# A nanobody on the helical face of a carrier protein: design review

The binder covered a surface built mostly from target helices: a greasy patch of phenylalanine and isoleucine, ringed by threonine, serine and asparagine, with the start of the chain along one edge. The target was the phosphopantetheine attachment protein from *Bacillus thuringiensis*, possibly a single domain of it. Proteins of this family carry growing chemical chains on a flexible phosphopantetheine arm.

Target sequence: MTLRNFIYEKFEIVESDEDFKNDVDLFNYGFIDSLGATVLNAFIEDTFSIEITTKDVMTFPLNTINEITEFISIKIGEKK

Starting nanobody sequence: EVQLVESGGGLVQAGGSLRLSCVASGITLDNSFMAWYRQPPGNERDWVATIFDDNPVEADSVKGRFTVSRDNAKNTLYLQMNSLEPEDTATYYCWDHKSEIWGQGTLVTVSS

In silico complex, binder last:
């Protein structure tokens, strides 16, 4: 299951919604609220076997699909 | 057996271009999360670019110069590298989330 498909299904977003773009801020646009962020972060941690710490959230913007993809990629590269 | 095999590395002069390939066997690479990393000599592995659900994202250090793409019919991930600089010298690895394996790498050397 891809990150985009998880967000579609979990937050009941129509797949053809043209406002749901990889560079749109998911929270300011209203696709995801703070409870949804908790669910999304748990999905990311479980799917990619990484940890999202408080320091990570304070350091790295995680508001768009592109930003989340970059973060996941960096965390994977840090694993040995 | 699942394998990822990188190719296309070599010696190139600064300003030149190379195209790297990562061919997967034993699995099908549809919309999976795939990425390129590089390890400069004597340094840690750095993220270069990722493609996820046909959406490419490149690291700031290579944005505008490198492009990641995927051809699912050929089960192959690509990295197009333009305007190469000596600082791009590294062994380049592909990684695939579906298999969670790394390729063996392909060496890129950029001379001034």
């Amino acid at each position: 299951m891809t990150l985009r498909n998880f967000i579609y299904e979990k937050f009941e977003i129509v797949e053809s919604d043209e406002d749901f773009k990889n560079d749109v801020d998911l929270f300011n646009y209203g696709f995801i609220d703070s409870l949804g962020a908790t669910v999304l972060n748990a999905f990311i941690e479980d799917t990619f076997s990484i940890e999202i710490t408080t320091k990570d959230v304070m350091t790295f913007p995680l508001n768009t699909i592109n930003e989340i993809t970059e973060f996941i990629s960096i965390k994977i590269g840090e694993k040995k | 057996e699942v394998q990822l095999v990188e190719s296309g590395g070599g010696l190139v002069q600064a300003g030149g271009s190379l195209r790297l390939s990562c061919v997967a066997s034993g699995i099908t690479l549809d919309n999976s999360f795939m990425a390129w990393y590089r390890q400069p000599p004597g340094n840690e592995r750095d993220w270069v670019a990722t493609i996820f659900d046909d959406n490419p994202v490149e690291a700031d250090s290579v944005k505008g110069r490198f492009t990641v793409s995927r051809d699912n019919a050929k089960n192959t991930l690509y990295l197009q590298m333009n305007s190469l600089e000596p600082e791009d010298t590294a062994t380049y690895y592909c990684w695939d989330h579906k298999s969670e394996i790394w390729g063996q790498g392909t060496l890129v050397t950029v001379s001034s």

Everything below, the poses and the rankings alike, was computed from predicted structures; nothing was tested in the laboratory. Nanobody residues are numbered sequentially along the chain shown.

## The starting interface

In the starting model, the binder's Phe33, in CDR1, lay on the greasy patch against the target's Phe48, Ile72, Ser73 and Ile76. Binder Trp95, in CDR3, also reached Ile76. Framework residues Tyr37 and Trp47 met the helix around Ser73, and Thr50 hydrogen-bonded to that serine. CDR2 ran toward the target's Thr2, Leu3, Asn22 and Asn66, while His97, in CDR3, sat over Thr47 and Phe48.

## CDR2 and the CDR3 tip, over Thr2 and Phe48

The first variant carried three swaps: aspartate in place of Phe52, threonine in place of Asn55 and asparagine in place of His97. It ranked better than the starting design and became the template. Phe52 had rested on the target's Thr2, Leu3 and Phe48; Asp52 kept only Thr2 but added a hydrogen bond to the backbone of Leu3. Thr55 kept the bond to Asn22 and lost the one to Asn66. Asn97 still bonded to the backbone of Thr47 and touched Phe48. Exchanging greasy contact for polar contact may have suited this edge, but the three swaps were not separated.

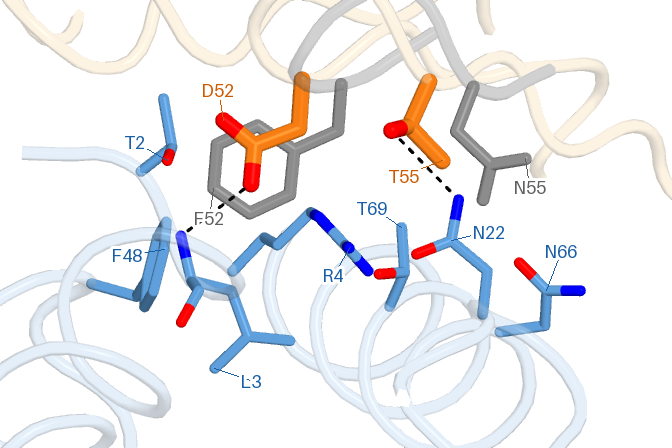
Close-up of aspartate in place of Phe52 and threonine in place of Asn55, with old side chains gray, new ones orange and target residues, including Thr2, Leu3, Asn22 and Phe48, blue. Only one of the repeated predictions is pictured each time, with dashes for its possible hydrogen bonds; only those that persist from model to model count as bonds in the text.

The next variant put tyrosine in place of Asp52. It was inferior to the template by the score, so Asp52 stayed. Tyr52 kept the bond to the Leu3 backbone and touched more of the target than aspartate had, adding Leu3, Phe48 and Thr69 to Thr2. Elsewhere, however, Phe33 lost Thr69 and Asn97 lost its bond to the Thr47 backbone. The larger ring may have disturbed its neighbors, so that its own extra contact did not pay.

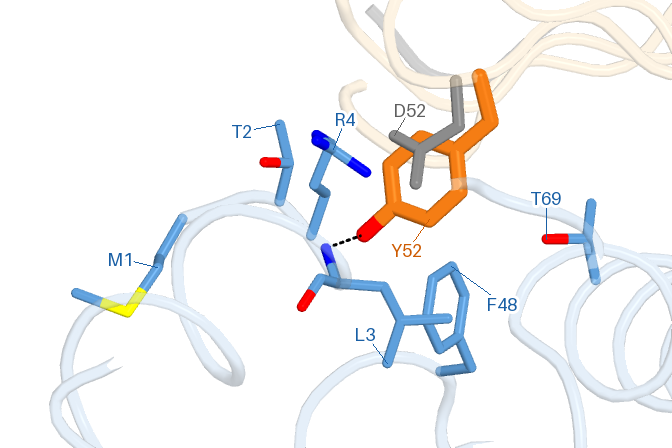
Close-up of tyrosine in place of Asp52, near the target's Thr2, Leu3, Phe48 and Thr69.

## From the CDR1 anchor to the CDR3 loop

Another variant combined lysine in place of Phe33, aspartate in place of Val57 and threonine in place of Glu100. Predicted affinity fell by a wide margin, and the template stood. In the template, Phe33 lay against Phe48, Thr69, Ile72 and Ile76, Val57 touched Asn66 and Thr69, and Glu100 hydrogen-bonded to Ser49. The variant's own pose was too uncertain to show what replaced those contacts. A charged lysine would be expected to fit poorly among isoleucines and a phenylalanine, though the other two swaps could have shared in the loss.

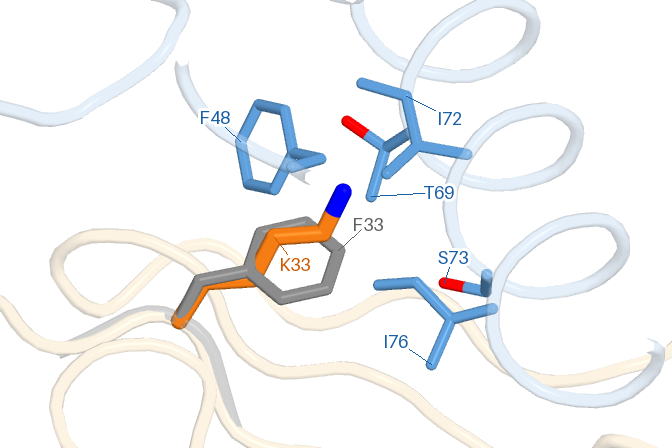
Close-up of lysine in place of Phe33, laid onto the earlier design's pose, near the target's Phe48, Thr69, Ile72 and Ile76.

A further variant held three CDR2 swaps: glutamine in place of Asp52, isoleucine in place of Thr55 and isoleucine in place of Val57. It ranked about level with the template, which was kept. Gln52 reproduced aspartate's contact with Thr2 and its bond to the Leu3 backbone, which suggests that polarity mattered more here than negative charge. Ile55 lost the hydrogen bond to Asn22 and only grazed it, while Ile57 kept Thr69 but not Asn66. Asp53 gained a bond to Thr2, and Phe33 lost Thr69. Gains and losses may have offset one another within the set.

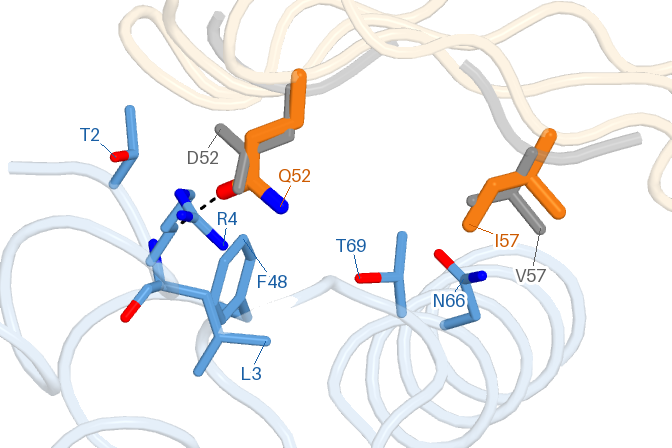
Close-up of glutamine in place of Asp52 and isoleucine in place of Val57, near the target's Thr2, Leu3, Asn66 and Thr69.

The following variant joined asparagine in place of Phe33, valine in place of Trp95 and tryptophan in place of Asn97. It was predicted to destabilize the complex relative to the template and was not carried forward. Trp97 spread across Phe48, Thr69, Ile72, Ser73 and Ile76, much of the ground Phe33 had held. Asn33 moved to Thr2 and the Leu3 backbone, where Asp52 lost its contacts, and Val95 no longer held Ile76. Glu100 even gained a salt bridge to Lys79. Moving the aromatic bulk from CDR1 to CDR3 evidently did not compensate in the prediction, though no single swap can be blamed.

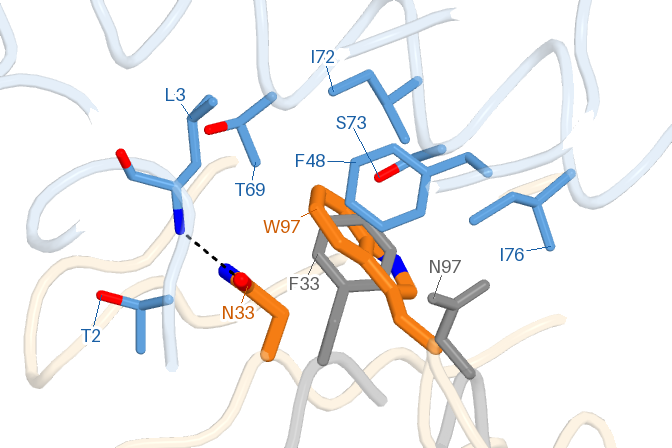
Close-up of tryptophan in place of Asn97 and asparagine in place of Phe33, near the target's Thr2, Phe48, Ile72 and Ile76.

## The CDR2 turn and the greasy patch

Leucine in place of Pro56 was tried alone. The score barely moved, and the template remained. Neither proline nor leucine made lasting contact with the target, which fits the flat result. Around them, Thr55 gained contact with Thr69 while Phe33 lost it.

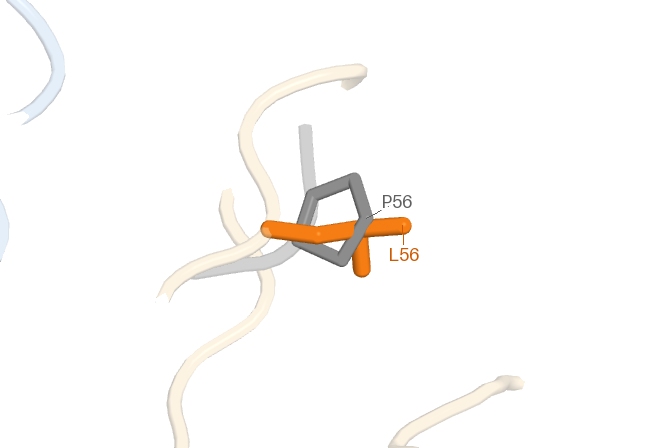
Close-up of leucine in place of Pro56, with no target residue close enough to be drawn.

Isoleucine in place of Phe33 was a purely greasy exchange. The variant ranked far worse, and Phe33 was retained. Ile33 kept Phe48 and picked up Thr2, but gave up Thr69, Ile72 and Ile76. The hydrogen bonds from Asn97 to the Thr47 backbone and from Glu100 to Ser49 were lost too. Isoleucine is greasy but lacks the broad, flat ring, which probably left the patch less well covered.

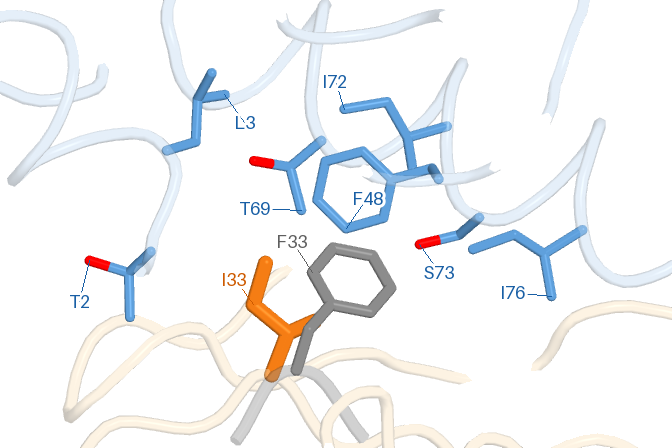
Close-up of isoleucine in place of Phe33, near the target's Thr2, Phe48, Ile72 and Ile76.

Phenylalanine in place of Trp95 kept an aromatic ring in CDR3. Predicted affinity was essentially unchanged, so the template did not change either. Both side chains lay against Ile76, and one smaller ring apparently served as well as the larger one. Phe33 lost its contact with Thr69, with no visible cost.

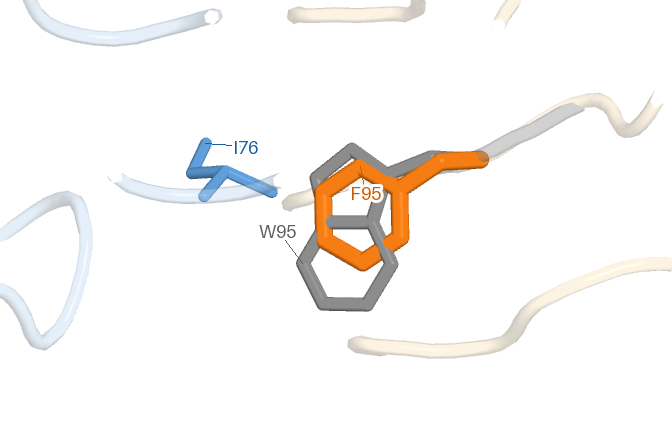
Close-up of phenylalanine in place of Trp95, near the target's Ile76.

## The rim around Thr2, and back to the patch

One variant paired two CDR1 swaps, glycine in place of Asn31 and aspartate in place of Ser32, with tyrosine in place of Glu58 in CDR2. It ranked on a par with the template, which was kept. Residue 31 grazed Thr2 before and after, and residues 32 and 58 had no lasting target contact in either form. With so little at stake in the interface, a flat result was unsurprising.

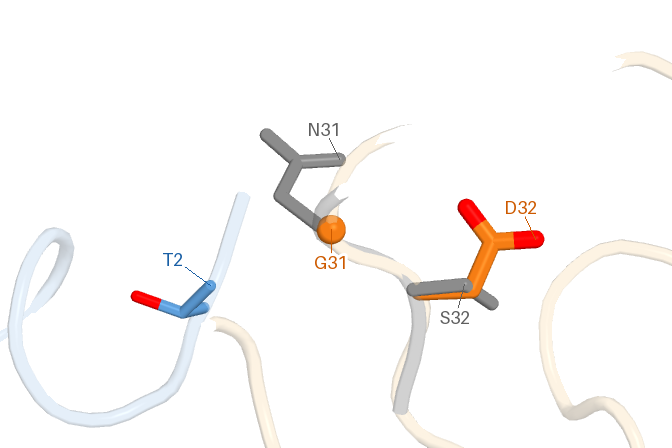
Close-up of glycine in place of Asn31 and aspartate in place of Ser32, near the target's Thr2.

Glycine in place of Asp53 removed a charged side chain that had rested on Thr2. The variant was superior by the score and became the new template. Gly53 had only marginal contact with Thr2, and Phe33 no longer touched Thr69. On contacts alone this looked like a loss, so they do not explain the gain.

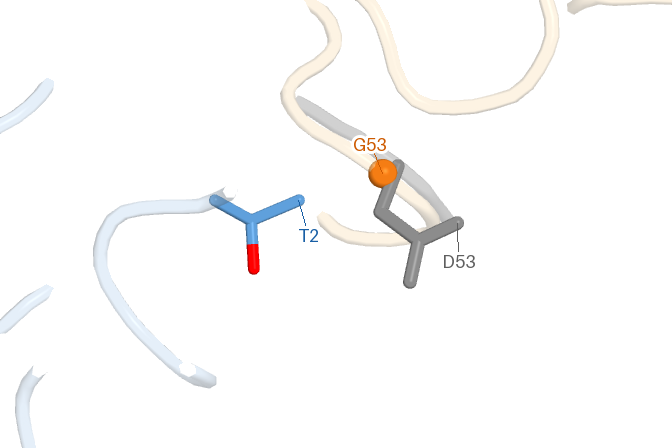
Close-up of glycine in place of Asp53, near the target's Thr2.

Arginine in place of Phe33 was then tested in the new template, where the phenylalanine touched Phe48, Ile72 and Ile76. The variant ranked far worse and was dropped. Its pose could not be read with confidence, so arginine's own contacts are unknown. A long, positively charged side chain would be expected to suit that greasy patch badly.

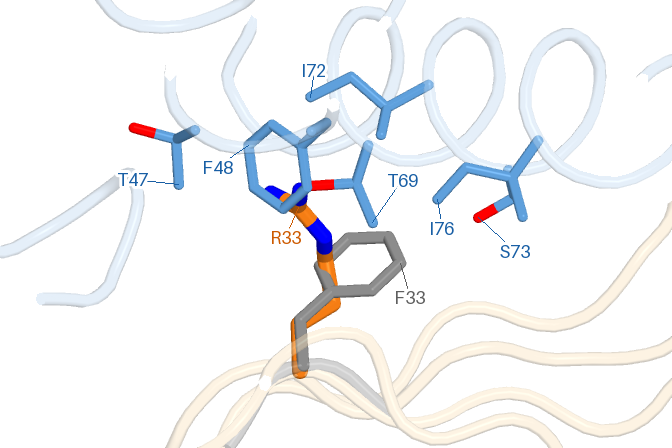
Close-up of arginine in place of Phe33, laid onto the earlier design's pose, near the target's Phe48, Ile72 and Ile76.

Another variant combined aspartate in place of Ser32, leucine in place of Met34 and aspartate in place of Gly53, the last restoring the earlier residue. Predicted affinity fell, and Gly53 stayed in the template. Asp53 again rested on Thr2, Asp32 grazed it, and Phe33 recovered Thr69; residue 34 had no lasting target contact in either form. The added contacts therefore do not account for the drop. It agreed with the earlier result at position 53, but the other two swaps may have contributed.

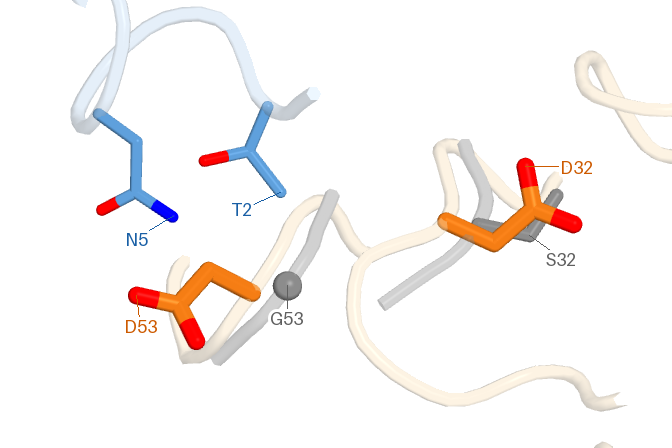
Close-up of aspartate in place of Gly53 and aspartate in place of Ser32, near the target's Thr2 and Asn5.

Glycine in place of Asn31, now on its own, left the ranking about where it was, and the template was unchanged. Both residues only skimmed Thr2, so there was little interaction to lose.

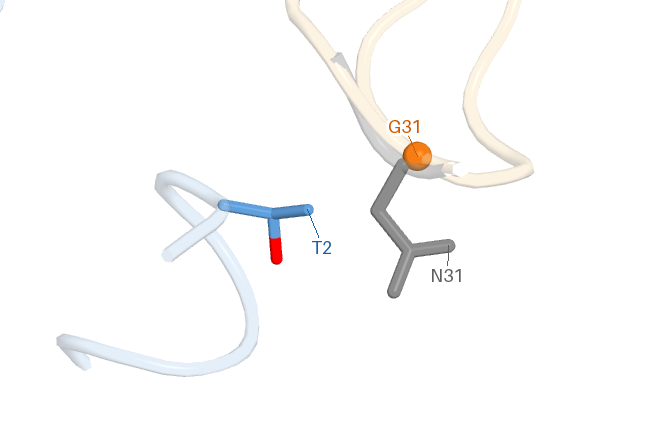
Close-up of glycine in place of Asn31, near the target's Thr2.

## Phe33 and the outer loops

Valine in place of Phe33 kept the position greasy but made it much smaller. The variant was predicted to destabilize the complex strongly, and the template kept its phenylalanine. Val33 still touched Phe48 but no longer reached Ile72 or Ile76, probably because it was too small to span the patch.

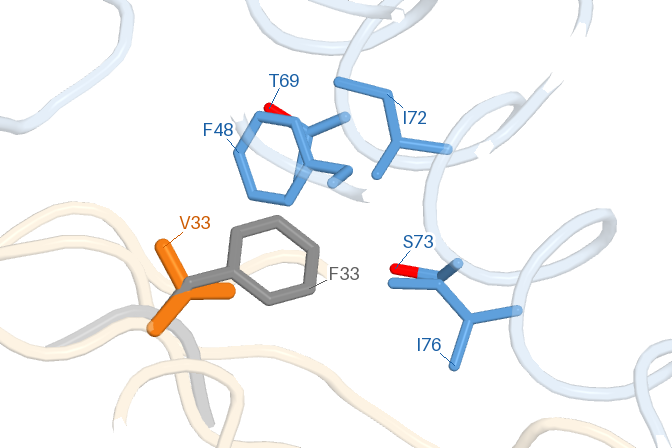
Close-up of valine in place of Phe33, near the target's Phe48, Ile72 and Ile76.

Alanine in place of Ser99, in CDR3, made no real difference to the ranking, and serine stayed. Neither side chain had lasting contact with the target, which fits that result.

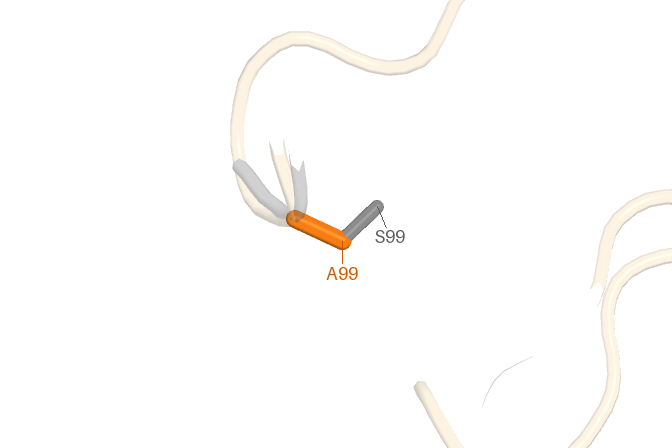
Close-up of alanine in place of Ser99, with no target residue close enough to be drawn.

A variant with leucine in place of Pro56, serine in place of Val57 and alanine in place of Ser99 came next. It ranked better than the template and replaced it. Residues 56 and 99 still had no lasting target contact. Ser57 gave up valine's hold on Asn66 and Thr69, only brushing Thr69 and Glu70, while Phe33 gained Ser73 and Trp95 gained Lys79. The leucine and alanine swaps had each been about neutral alone, so serine may have mattered most, but it was never tested by itself.

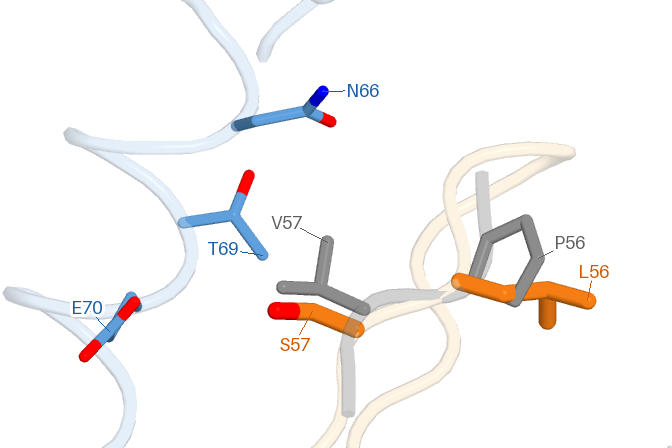
Close-up of serine in place of Val57 and leucine in place of Pro56, near the target's Asn66, Thr69 and Glu70.

## The best design

That variant was the overall best, and it ranked far better than the starting design. Its interface was modelled with confidence. Phe33 covered Phe48, Ile72, Ser73 and Ile76; Asp52 held Thr2 and the Leu3 backbone; Thr55 bonded to Asn22; and Asn97 bonded to the Thr47 backbone. Arg45 also bonded to the backbones of Gly77 and Lys79.

Final nanobody sequence: EVQLVESGGGLVQAGGSLRLSCVASGITLDNSFMAWYRQPPGNERDWVATIDGDTLSEADSVKGRFTVSRDNAKNTLYLQMNSLEPEDTATYYCWDNKAEIWGQGTLVTVSS

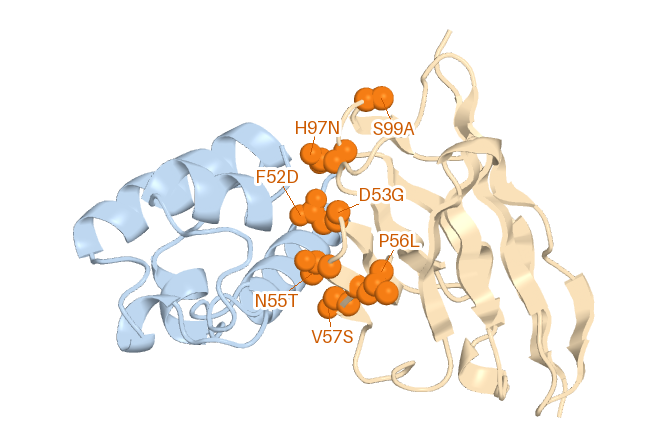
The whole final complex, with the target pale blue, the binder pale orange and the side chains that differ from the start shown as orange spheres.

## What this target wants from a binder

The predictions favored a phenylalanine at binder position 33 above all. Lysine, arginine, isoleucine and valine all came with large predicted losses, and asparagine with a plain one, although the lysine and asparagine variants carried other swaps. The patch of Phe48, Ile72 and Ile76 seemed to want a side chain that was both greasy and broad. At position 95, either tryptophan or phenylalanine served against Ile76; valine appeared only in a losing combination.

Along the edge at Thr2 and Leu3, the predictions favored a polar residue at position 52. Aspartate beat tyrosine in a direct comparison, and glutamine held level in a mixed set. Glycine was favored over aspartate at position 53, for reasons the contacts did not show. Threonine at 55, serine at 57 and asparagine at 97 all belonged to improved combinations, so support for each was real but shared.

Positions 31, 56 and 99 tolerated their single swaps with little predicted effect. The main things to avoid were charge or lost bulk at position 33, and judging a swap by its number of contacts: tyrosine at 52 touched more of the target and ranked worse, while glycine at 53 touched less and ranked better.